Interviewer: The target is the secondary thiamine-phosphate synthase enzyme from Halobacteria.
Target sequence: MSGSFTVETDHGVSVTDVTDLVTERVPDNVEDGICTVHVPHTTAGVTINEAESGLLADVETILSTLVSDDQAYRHDEIDDNATAHLRSMLLGSSVSVPITDGHLDLGTWQSILFFDGDGPRRRTVTVAIVGDS
Starting antibody, VH followed by VL: VH: QVQLVESGGGLIQPGGSLRLSCAVSGFKVYKRSMTWVRQAPGKGLEWVSVIRVTGQTLYADSVVGRFTISRDNSKNTLYLQMNSLRAEDTAVYYCASSDVSLDTLFAFGYWGQGTLVTVSS VL: DIQMTQSPSTLSASVGDRVTITCRASQSISSKLAWYQQKPGKAPKLLIYDASKLLSGVPSRFSGSGSGTEFTLTISSLQPDDFATYYCQQYYSSEPLTFGQGTKVDIK

Computed backbone of the complex, before any changes:
Amino acid sequence: MSGSFTVETDHGVSVTDVTDLVTERVPDNVEDGICTVHVPHTTAGVTINEAESGLLADVETILSTLVSDDQAYRHDEIDDNATAHLRSMLLGSSVSVPITDGHLDLGTWQSILFFDGDGPRRRTVTVAIVGDS
Amino acid sequence: QVQLVESGGGLIQPGGSLRLSCAVSGFKVYKRSMTWVRQAPGKGLEWVSVIRVTGQTLYADSVVGRFTISRDNSKNTLYLQMNSLRAEDTAVYYCASSDVSLDTLFAFGYWGQGTLVTVSS
Amino acid sequence: DIQMTQSPSTLSASVGDRVTITCRASQSISSKLAWYQQKPGKAPKLLIYDASKLLSGVPSRFSGSGSGTEFTLTISSLQPDDFATYYCQQYYSSEPLTFGQGTKVDIK
Repeated sequence: MSGSFTVETDHGVSVTDVTDLVTERVPDNVEDGICTVHVPHTTAGVTINEAESGLLADVETILSTLVSDDQAYRHDEIDDNATAHLRSMLLGSSVSVPITDGHLDLGTWQSILFFDGDGPRRRTVTVAIVGDS
Repeated sequence: QVQLVESGGGLIQPGGSLRLSCAVSGFKVYKRSMTWVRQAPGKGLEWVSVIRVTGQTLYADSVVGRFTISRDNSKNTLYLQMNSLRAEDTAVYYCASSDVSLDTLFAFGYWGQGTLVTVSS
Repeated sequence: DIQMTQSPSTLSASVGDRVTITCRASQSISSKLAWYQQKPGKAPKLLIYDASKLLSGVPSRFSGSGSGTEFTLTISSLQPDDFATYYCQQYYSSEPLTFGQGTKVDIK
């Protein structure tokens, strides 16, 4: 089964904690299973970590260091967003979280973090559930 | 119909303890982050505490070590245990939650009516 | 912590006036800002989220703008129902969430 939600992002790069939005899409009748969060966009991504504001700022900084705006990228010959693609590749486009006793099996400090490298956008996030009731 | 209803407020002496409750209707208390916000008489809004869906709890510096947020999933109820109360804790206490139908986090679309806590000798 | 500073603290206005309230953040919060209206004895009511998006059912005379560190709430033609206190709130950081100190809009 799948659901989705939309994240509307501002200009540039952003990280959004979407944990509550994902949790809402887990059906009440699913006791055990797997929740997959998929970002069907080449300039956005998803990962799981702590949603502490300093750490989220550090994510933006380290992605800018690893994928520098000062480089010439071949993809920019057809678009001007190569850094968004490359930064999104580093994070990945899907995460999977077990469902146990009807709850997402996230650690206490874990959040599902949505990355947009090329805002502003309306970004769809897919939530796919496979499980038993 | 989402509804949040606080209870448990009252008059208490400094150093006392009180437990606030927030009865939740319209969604499962464990499926959204749940927040307490307070407002001292004639003053502005102050965030107090949140319990995230993961069970992580966070507290304002003014209450850490004295207040405990919790939830009882079987009763669909949010709690705030307040210990070592001080005069500056006098406030109306609101429970609040985001409106996830707006695909927006931590903007509080739902609020209870509030419950008054008065800490006075 | 991200400090939110509102100005003015109080303003007096007449029905029909254009009212502007400013909220400044101590660091960039992107567009992660909400505006609330609160009347005496009532809980706050969310008006605007993501700086500029009006909730369904909120009158169109309310509008929000801004990003980064400076935000405004505008009431284009003040109505009797609009005399209240208004709060901004950032949700760029949830550790902690912070509110502005409020702006009271009084009848002149």

Designer: Everything said here about structure or binding comes from computed models and interface scores, not from laboratory measurements.

Interviewer: The first mutant carries VH L105P and VL S94I, on the starting design. Does it hold on to the target more tightly?

Designer: Seemingly not; its predicted grip loosens, so the starting design remains the parent. Counting residues sequentially along each chain, VH Leu105 lies in CDR-H3, against the target's Asp17 and Asp20. Pro105 keeps only Asp20. Nearby, VH Asp103 loses the target's Phe5 and its hydrogen bond to the backbone of Thr6. VL residue 94, in CDR-L3, has no steady contact either way. Proline's shorter, more rigid side chain may suit this loop poorly, but the two mutations aren't separated.

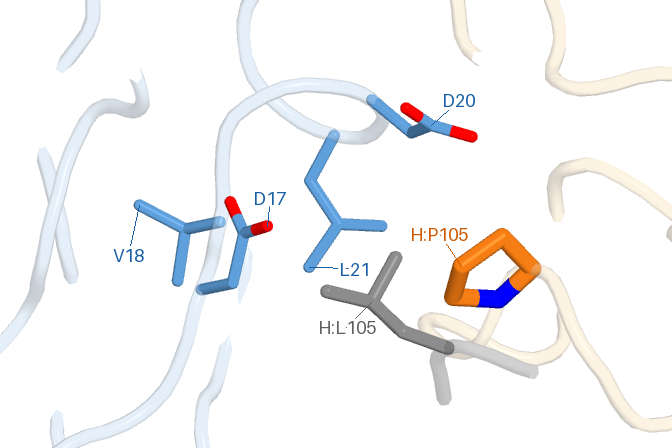
Close-up of VH L105P with target residues Asp17, Val18, Asp20 and Leu21; the old side chain is gray, the new one orange and the target's residues blue. Throughout, dashed lines are the polar contacts of just the one model drawn; the discussion ignores those that don't recur across predictions.

Interviewer: Next, VH V53I/F106N on the same parent. How does it fare?

Designer: It fares worse in the predictions, and the parent stays. VH Val53, in CDR-H2, rests against the target's Thr23; the longer isoleucine also reaches Thr19. In CDR-H3, VH Phe106 has no steady contact, and Asn106 only grazes Asp20. The VL gains contacts with Ser53 and Glu60, while VH Asp103 again loses the Thr6 backbone. More contacts and a weaker prediction don't fit neatly together, and the pair can't be split.

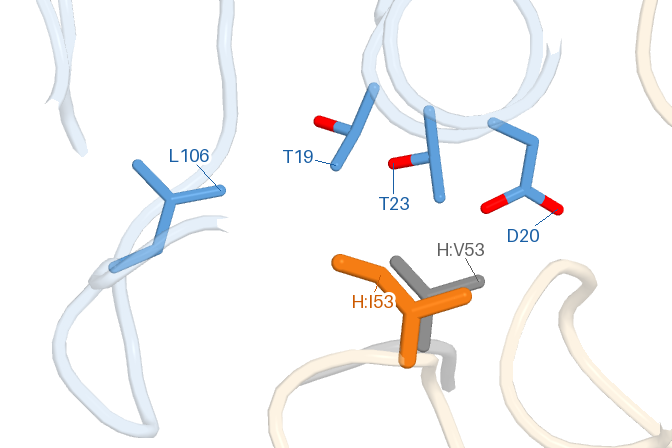
Close-up of VH V53I with target residues Thr19, Asp20, Thr23 and Leu106.

Interviewer: Then VH K28N. Does it favour binding or disfavour it?

Designer: It disfavours it, by prediction, and isn't carried forward. VH Lys28, in CDR-H1, makes a marginal contact with the target's Asp28. Asn28 makes none that lasts. Lysine is positively charged and asparagine is neutral, so a weak attraction to that acid is probably lost.

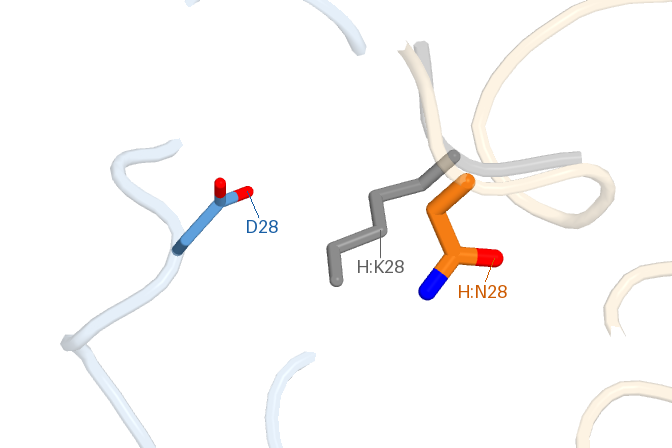
Close-up of VH K28N with target residue Asp28.

Interviewer: VH L105Q returns to CDR-H3. Does it damage the interface?

Designer: No, it likely benefits binding, and the predicted gain is large. This mutant becomes the new parent. Where Leu105 sits against Asp17 and Asp20, the Gln105 side chain hydrogen-bonds to the target's backbone at Asp17, Thr19, Asp20 and Leu21, and lies against Val18 and Asp20. A polar side chain plausibly suits this stretch, with its acids and exposed backbone, better than a greasy one.

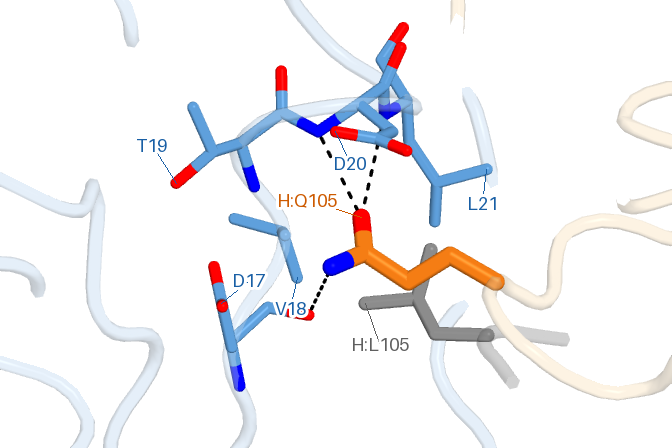
Close-up of VH L105Q with target residues Asp17, Val18, Thr19, Asp20 and Leu21.

Interviewer: On that Gln105 parent, the next mutation is VH T54F. Does the mutant hold on more tightly?

Designer: Seemingly not; its predicted grip loosens greatly, and the parent stays. VH Thr54, in CDR-H2, nestles against the target's Leu106 and Thr108 and hydrogen-bonds to the Thr108 backbone. Phe54 covers more, touching Thr19, Leu106, Thr108 and Gln110, but its side chain can't hydrogen-bond that way. VH Arg52 also loses its hydrogen bond to Ser111. A few contacts appear elsewhere, including VH Leu58 against Trp109. The likely problem is a bulky, nonpolar ring replacing a small, polar side chain.

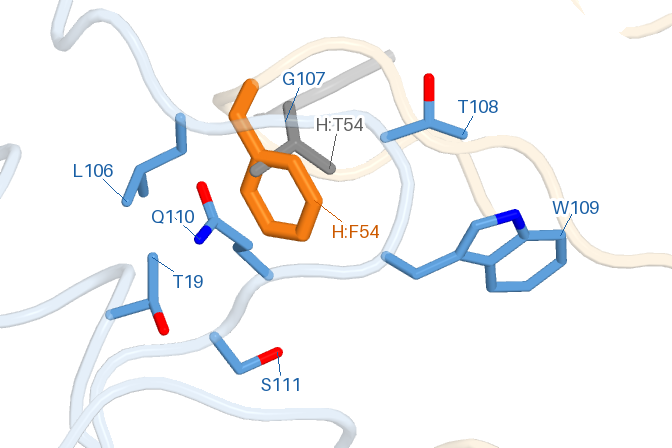
Close-up of VH T54F with target residues Thr19, Leu106, Gly107, Thr108, Trp109, Gln110 and Ser111.

Interviewer: How does VH R32D fare against the parent?

Designer: Far worse, according to the predictions, so it is dropped. VH Arg32, in CDR-H1, forms a salt bridge with the target's Glu24. With Asp32, the model no longer settles on a reliable placement, so there are no new contacts to interpret. The chemistry is suggestive, though: the mutation puts a negative charge where a positive one faces an acid, and like charges repel.

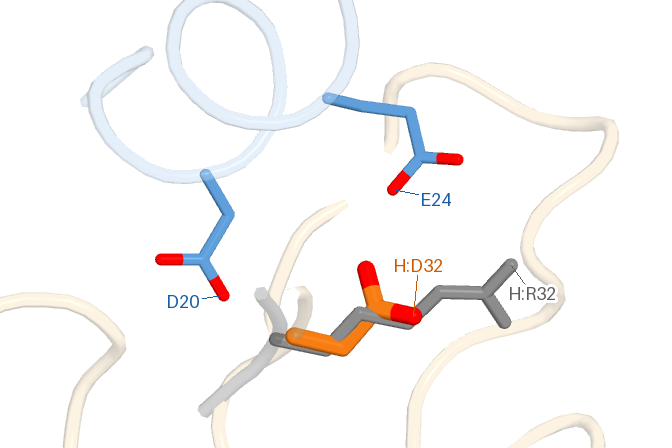
VH R32D laid onto the earlier design's pose, with target residues Asp20 and Glu24.

Interviewer: And VH R52G: does it favour binding or disfavour it?

Designer: It disfavours it strongly, by prediction, and the parent is unchanged. VH Arg52, in CDR-H2, has a salt bridge with the target's Asp17 and a hydrogen bond to Ser111. Glycine has no side chain to make either. Once more the model finds no dependable placement for the mutant, which would fit the loss of an important anchor.

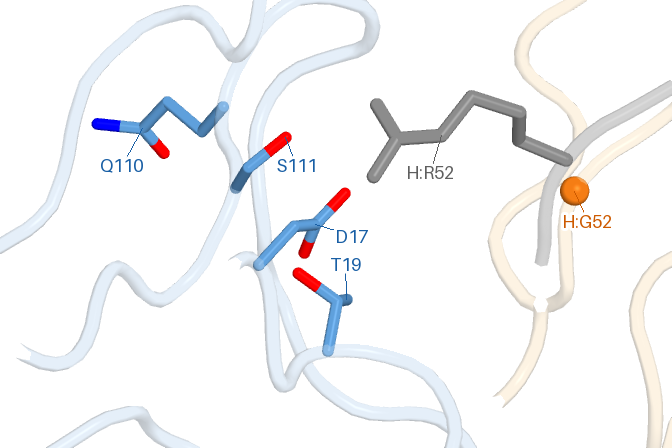
VH R52G laid onto the earlier design's pose, with target residues Asp17, Thr19, Gln110 and Ser111.

Interviewer: Does VH G55Q damage the interface?

Designer: Yes, predicted binding suffers, and the parent stays. VH Gly55, also in CDR-H2, just brushes the target's Thr108, and Gln55 has no steady contact at all. The longer polar side chain finds no partner, but losing so slight a touch hardly explains the result.

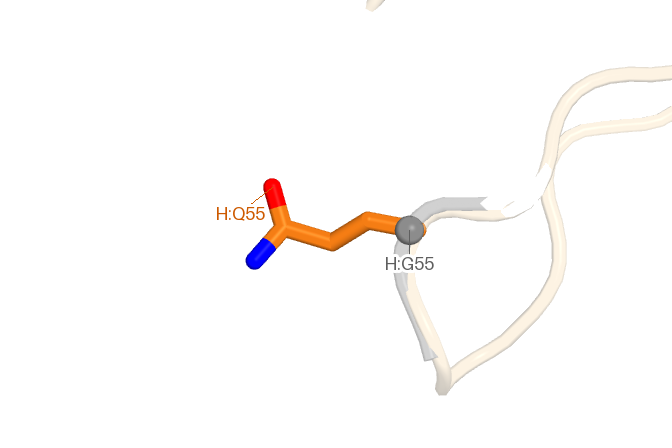
Close-up of VH G55Q, with no target residue close enough to be drawn.

Interviewer: VH T104G is next, in CDR-H3. Does this mutant grip the target more tightly?

Designer: Seemingly not; the predicted grip is much looser, and the mutation is not kept. VH Thr104 itself only skims the target's Leu21, and Gly104 does not reach it reliably. The larger change is next door: VH Asp103 loses Phe5, the Thr6 backbone and its salt bridge with Arg25. Glycine is more flexible than threonine, so the loop may no longer hold Asp103 in place.

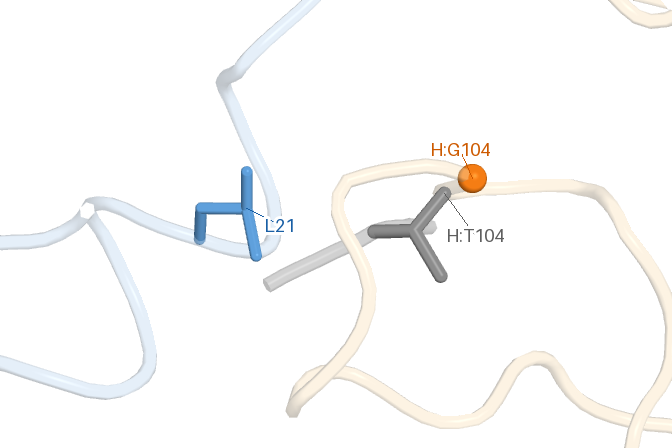
Close-up of VH T104G with target residue Leu21.

Interviewer: VH R32K goes back to CDR-H1. How does it compare with the parent?

Designer: It fares worse, by prediction, and the parent keeps Arg32. Lys32 retains the positive charge and the salt bridge with the target's Glu24, and even gains packing there. So the contacts at this position don't explain the drop. Others disappear: VH Arg52 with Asp17, VH Val100 with Glu24 and VL Glu95 with Glu52. Those losses may contribute, but the model doesn't show why they follow.

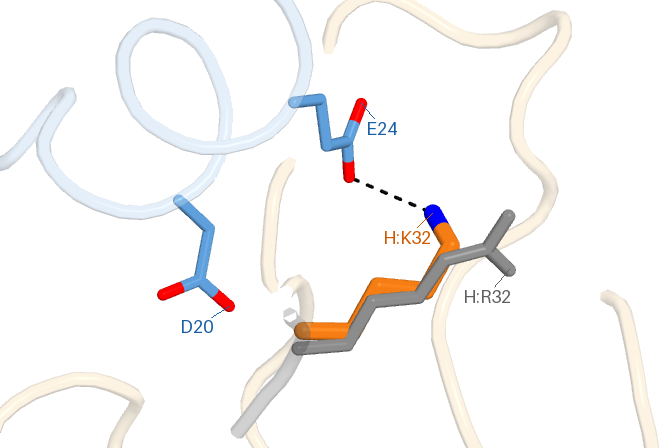
Close-up of VH R32K with target residues Asp20 and Glu24.

Interviewer: The next mutant pairs VH G55D with VL P96S. Does the pair favour binding or disfavour it?

Designer: It favours it, the predictions suggest, and the double mutant becomes the parent. Neither new side chain explains this directly: VH Asp55 still only skims the target's Thr108, and VL residue 96, in CDR-L3, has no steady contact before or after. Around them, VH Arg52 gives up its salt bridge with Asp17 for hydrogen bonds to the backbone of Thr108 and Gln110, and VH Lys31 comes to rest against Glu24. Credit can't be divided between the two mutations.

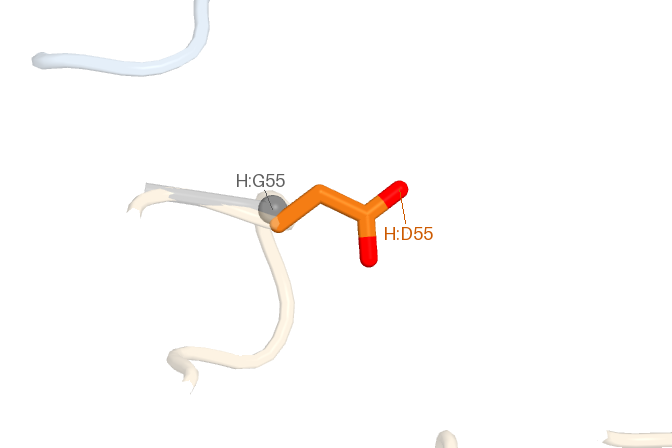
Close-up of VH G55D, with no target residue close enough to be drawn.

Interviewer: On that new parent comes VL S93A, in CDR-L3. Does it damage the interface?

Designer: No, it likely benefits binding, and this mutant is the next parent. That is surprising from the contacts alone. VL Ser93 hydrogen-bonds to the target's backbone at Ala51 and Ser53; Ala93 merely grazes Ser53. VH Arg52 loses its hydrogen bonds to the Thr108 and Gln110 backbone, and VH Lys31 leaves Glu24. In return, VL Ser30 and the backbone of VL Ser31 gain hydrogen bonds to Asp10. The contact changes don't settle why the balance is favourable.

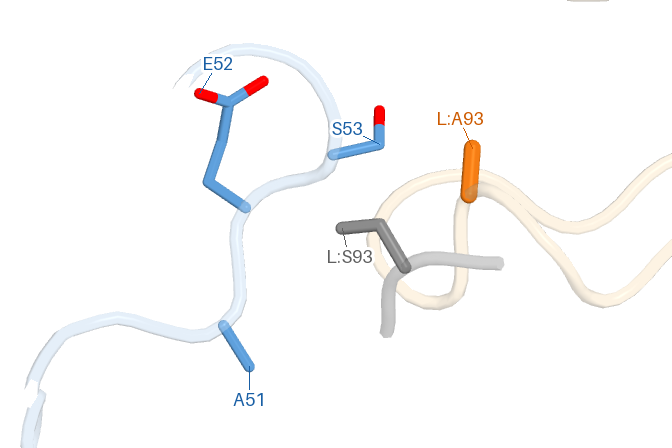
Close-up of VL S93A with target residues Ala51, Glu52 and Ser53.

Interviewer: With Ala93 in the parent, the mutation is now VH Y30R. Does the mutant hold on more tightly?

Designer: Seemingly not; its predicted grip stays similar, and the parent is retained. VH Tyr30, in CDR-H1, stacks its bulk against the target's His103. Arg30 instead hydrogen-bonds to the backbone of Gly102. One modest contact replaces another, which may be why little changes.

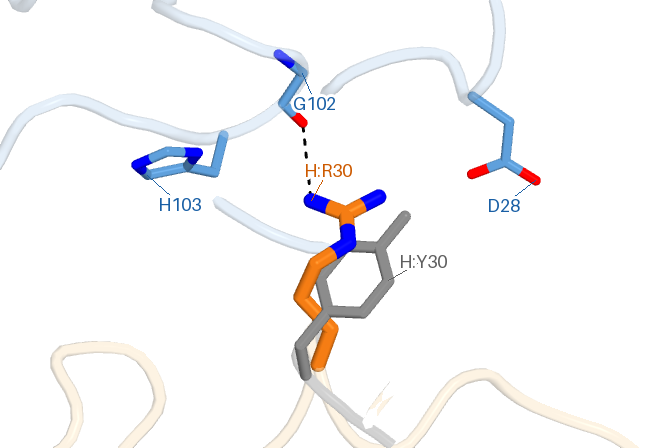
Close-up of VH Y30R with target residues Asp28, Gly102 and His103.

Interviewer: How does VH Q105G fare?

Designer: About equally, by prediction, so the parent keeps Gln105. Yet Gly105 loses every steady contact glutamine makes: the hydrogen bonds to the backbone of Asp17, Thr19, Asp20 and Leu21, and the packing on Val18, Asp20 and Leu21. VH Asp103 also loses Phe5, the Thr6 backbone and Arg25. Partial replacements appear, with VH Val100 meeting Asp20 and Arg25, and VH Asp103 meeting Leu21. Perhaps removing the greasy leucine matters as much as glutamine's own bonds.

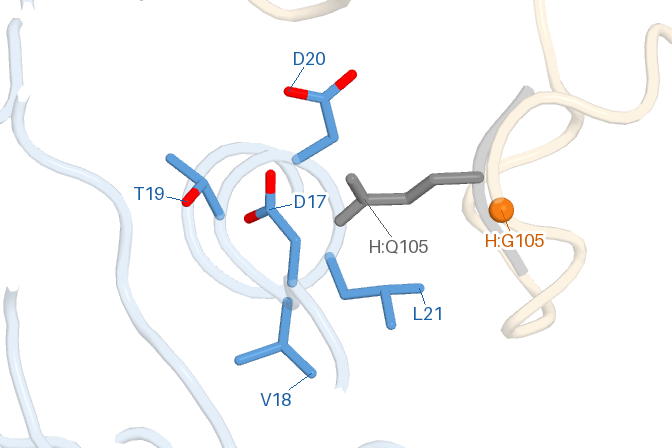
Close-up of VH Q105G with target residues Asp17, Val18, Thr19, Asp20 and Leu21.

Interviewer: Then VH V100I with VL E95P. Does this pair favour binding or disfavour it?

Designer: It disfavours it, the predictions say, and the parent stays. In CDR-H3, VH Val100 touches the target's Glu24, and Ile100 adds Leu21. In CDR-L3, VL Glu95 hydrogen-bonds to Ser53, side chain and backbone, despite sitting near the like-charged Glu52. Pro95 has no steady contact, and its nonpolar side chain can't replace those bonds. The VL hydrogen bonds from Ser30 and the Ser31 backbone to Asp10 go too. Losing Glu95 is a plausible cause, but the pair leaves it unproven.

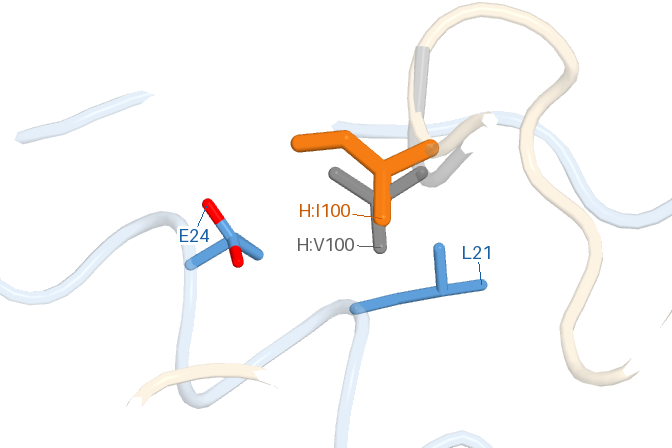
Close-up of VH V100I with target residues Leu21 and Glu24.

Interviewer: And VH Y30I with VL K53R: does that damage the interface?

Designer: No, predicted binding likely holds, though without improving, so the parent is unchanged. Ile30 loses the contact with the target's His103. In CDR-L2, VL Arg53 keeps lysine's salt bridge with Glu8, as its matching charge would suggest, but also comes near the target's positively charged Arg122. The backbone hydrogen bond from VL Ser31 to Asp10 is lost.

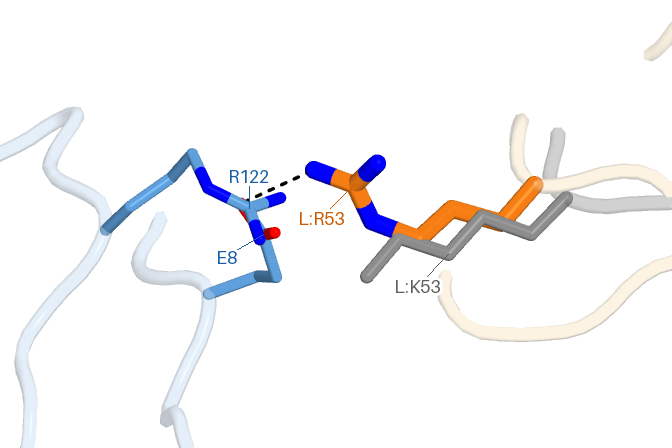
Close-up of VL K53R with target residues Glu8 and Arg122.

Interviewer: Which design stands as the overall best?

Designer: The parent carrying VH L105Q, VH G55D, VL P96S and VL S93A, which is predicted to bind far better than the starting design.
Best design, VH followed by VL: VH: QVQLVESGGGLIQPGGSLRLSCAVSGFKVYKRSMTWVRQAPGKGLEWVSVIRVTDQTLYADSVVGRFTISRDNSKNTLYLQMNSLRAEDTAVYYCASSDVSLDTQFAFGYWGQGTLVTVSS VL: DIQMTQSPSTLSASVGDRVTITCRASQSISSKLAWYQQKPGKAPKLLIYDASKLLSGVPSRFSGSGSGTEFTLTISSLQPDDFATYYCQQYYASESLTFGQGTKVDIK

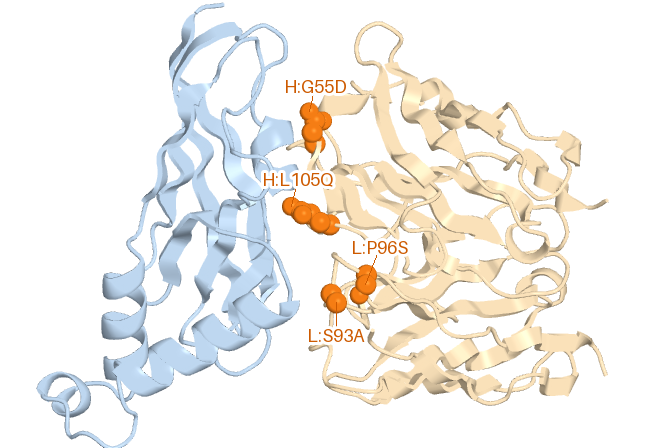
The whole final complex, with the target pale blue, the binder pale orange and the side chains that differ from the start shown as orange spheres.

Interviewer: What does this target want from a binder?

Designer: The predictions favour positive charge opposite its acids. At VH 32, facing Glu24, arginine is preferred: lysine does worse and aspartate far worse. VH Arg52 also looks essential against glycine, although its partners shift from design to design. VH Lys28 is preferred to asparagine, and at VL 53 either lysine or arginine can pair with Glu8.

At VH 54, the predictions favour a small, polar threonine near Leu106 and Thr108, and phenylalanine is one to avoid. At VH 105, beside Asp17 to Leu21, glutamine is much better than leucine, while glycine matches glutamine; proline does poorly, though only tested in a pair. Keep threonine rather than glycine at VH 104.

VH 30 seems tolerant. At VH 55, avoid glutamine; aspartate is favoured only alongside VL P96S. VL 93 prefers alanine to serine, for reasons the contacts don't reveal. VL Glu95 is worth keeping, with some doubt, since its replacement was paired. VH Lys31, Ser33 and Asp103 also make predicted polar contacts, but no mutation tests them directly.

The broad lesson is to match charge and polarity first, and not to trust a longer list of contacts by itself.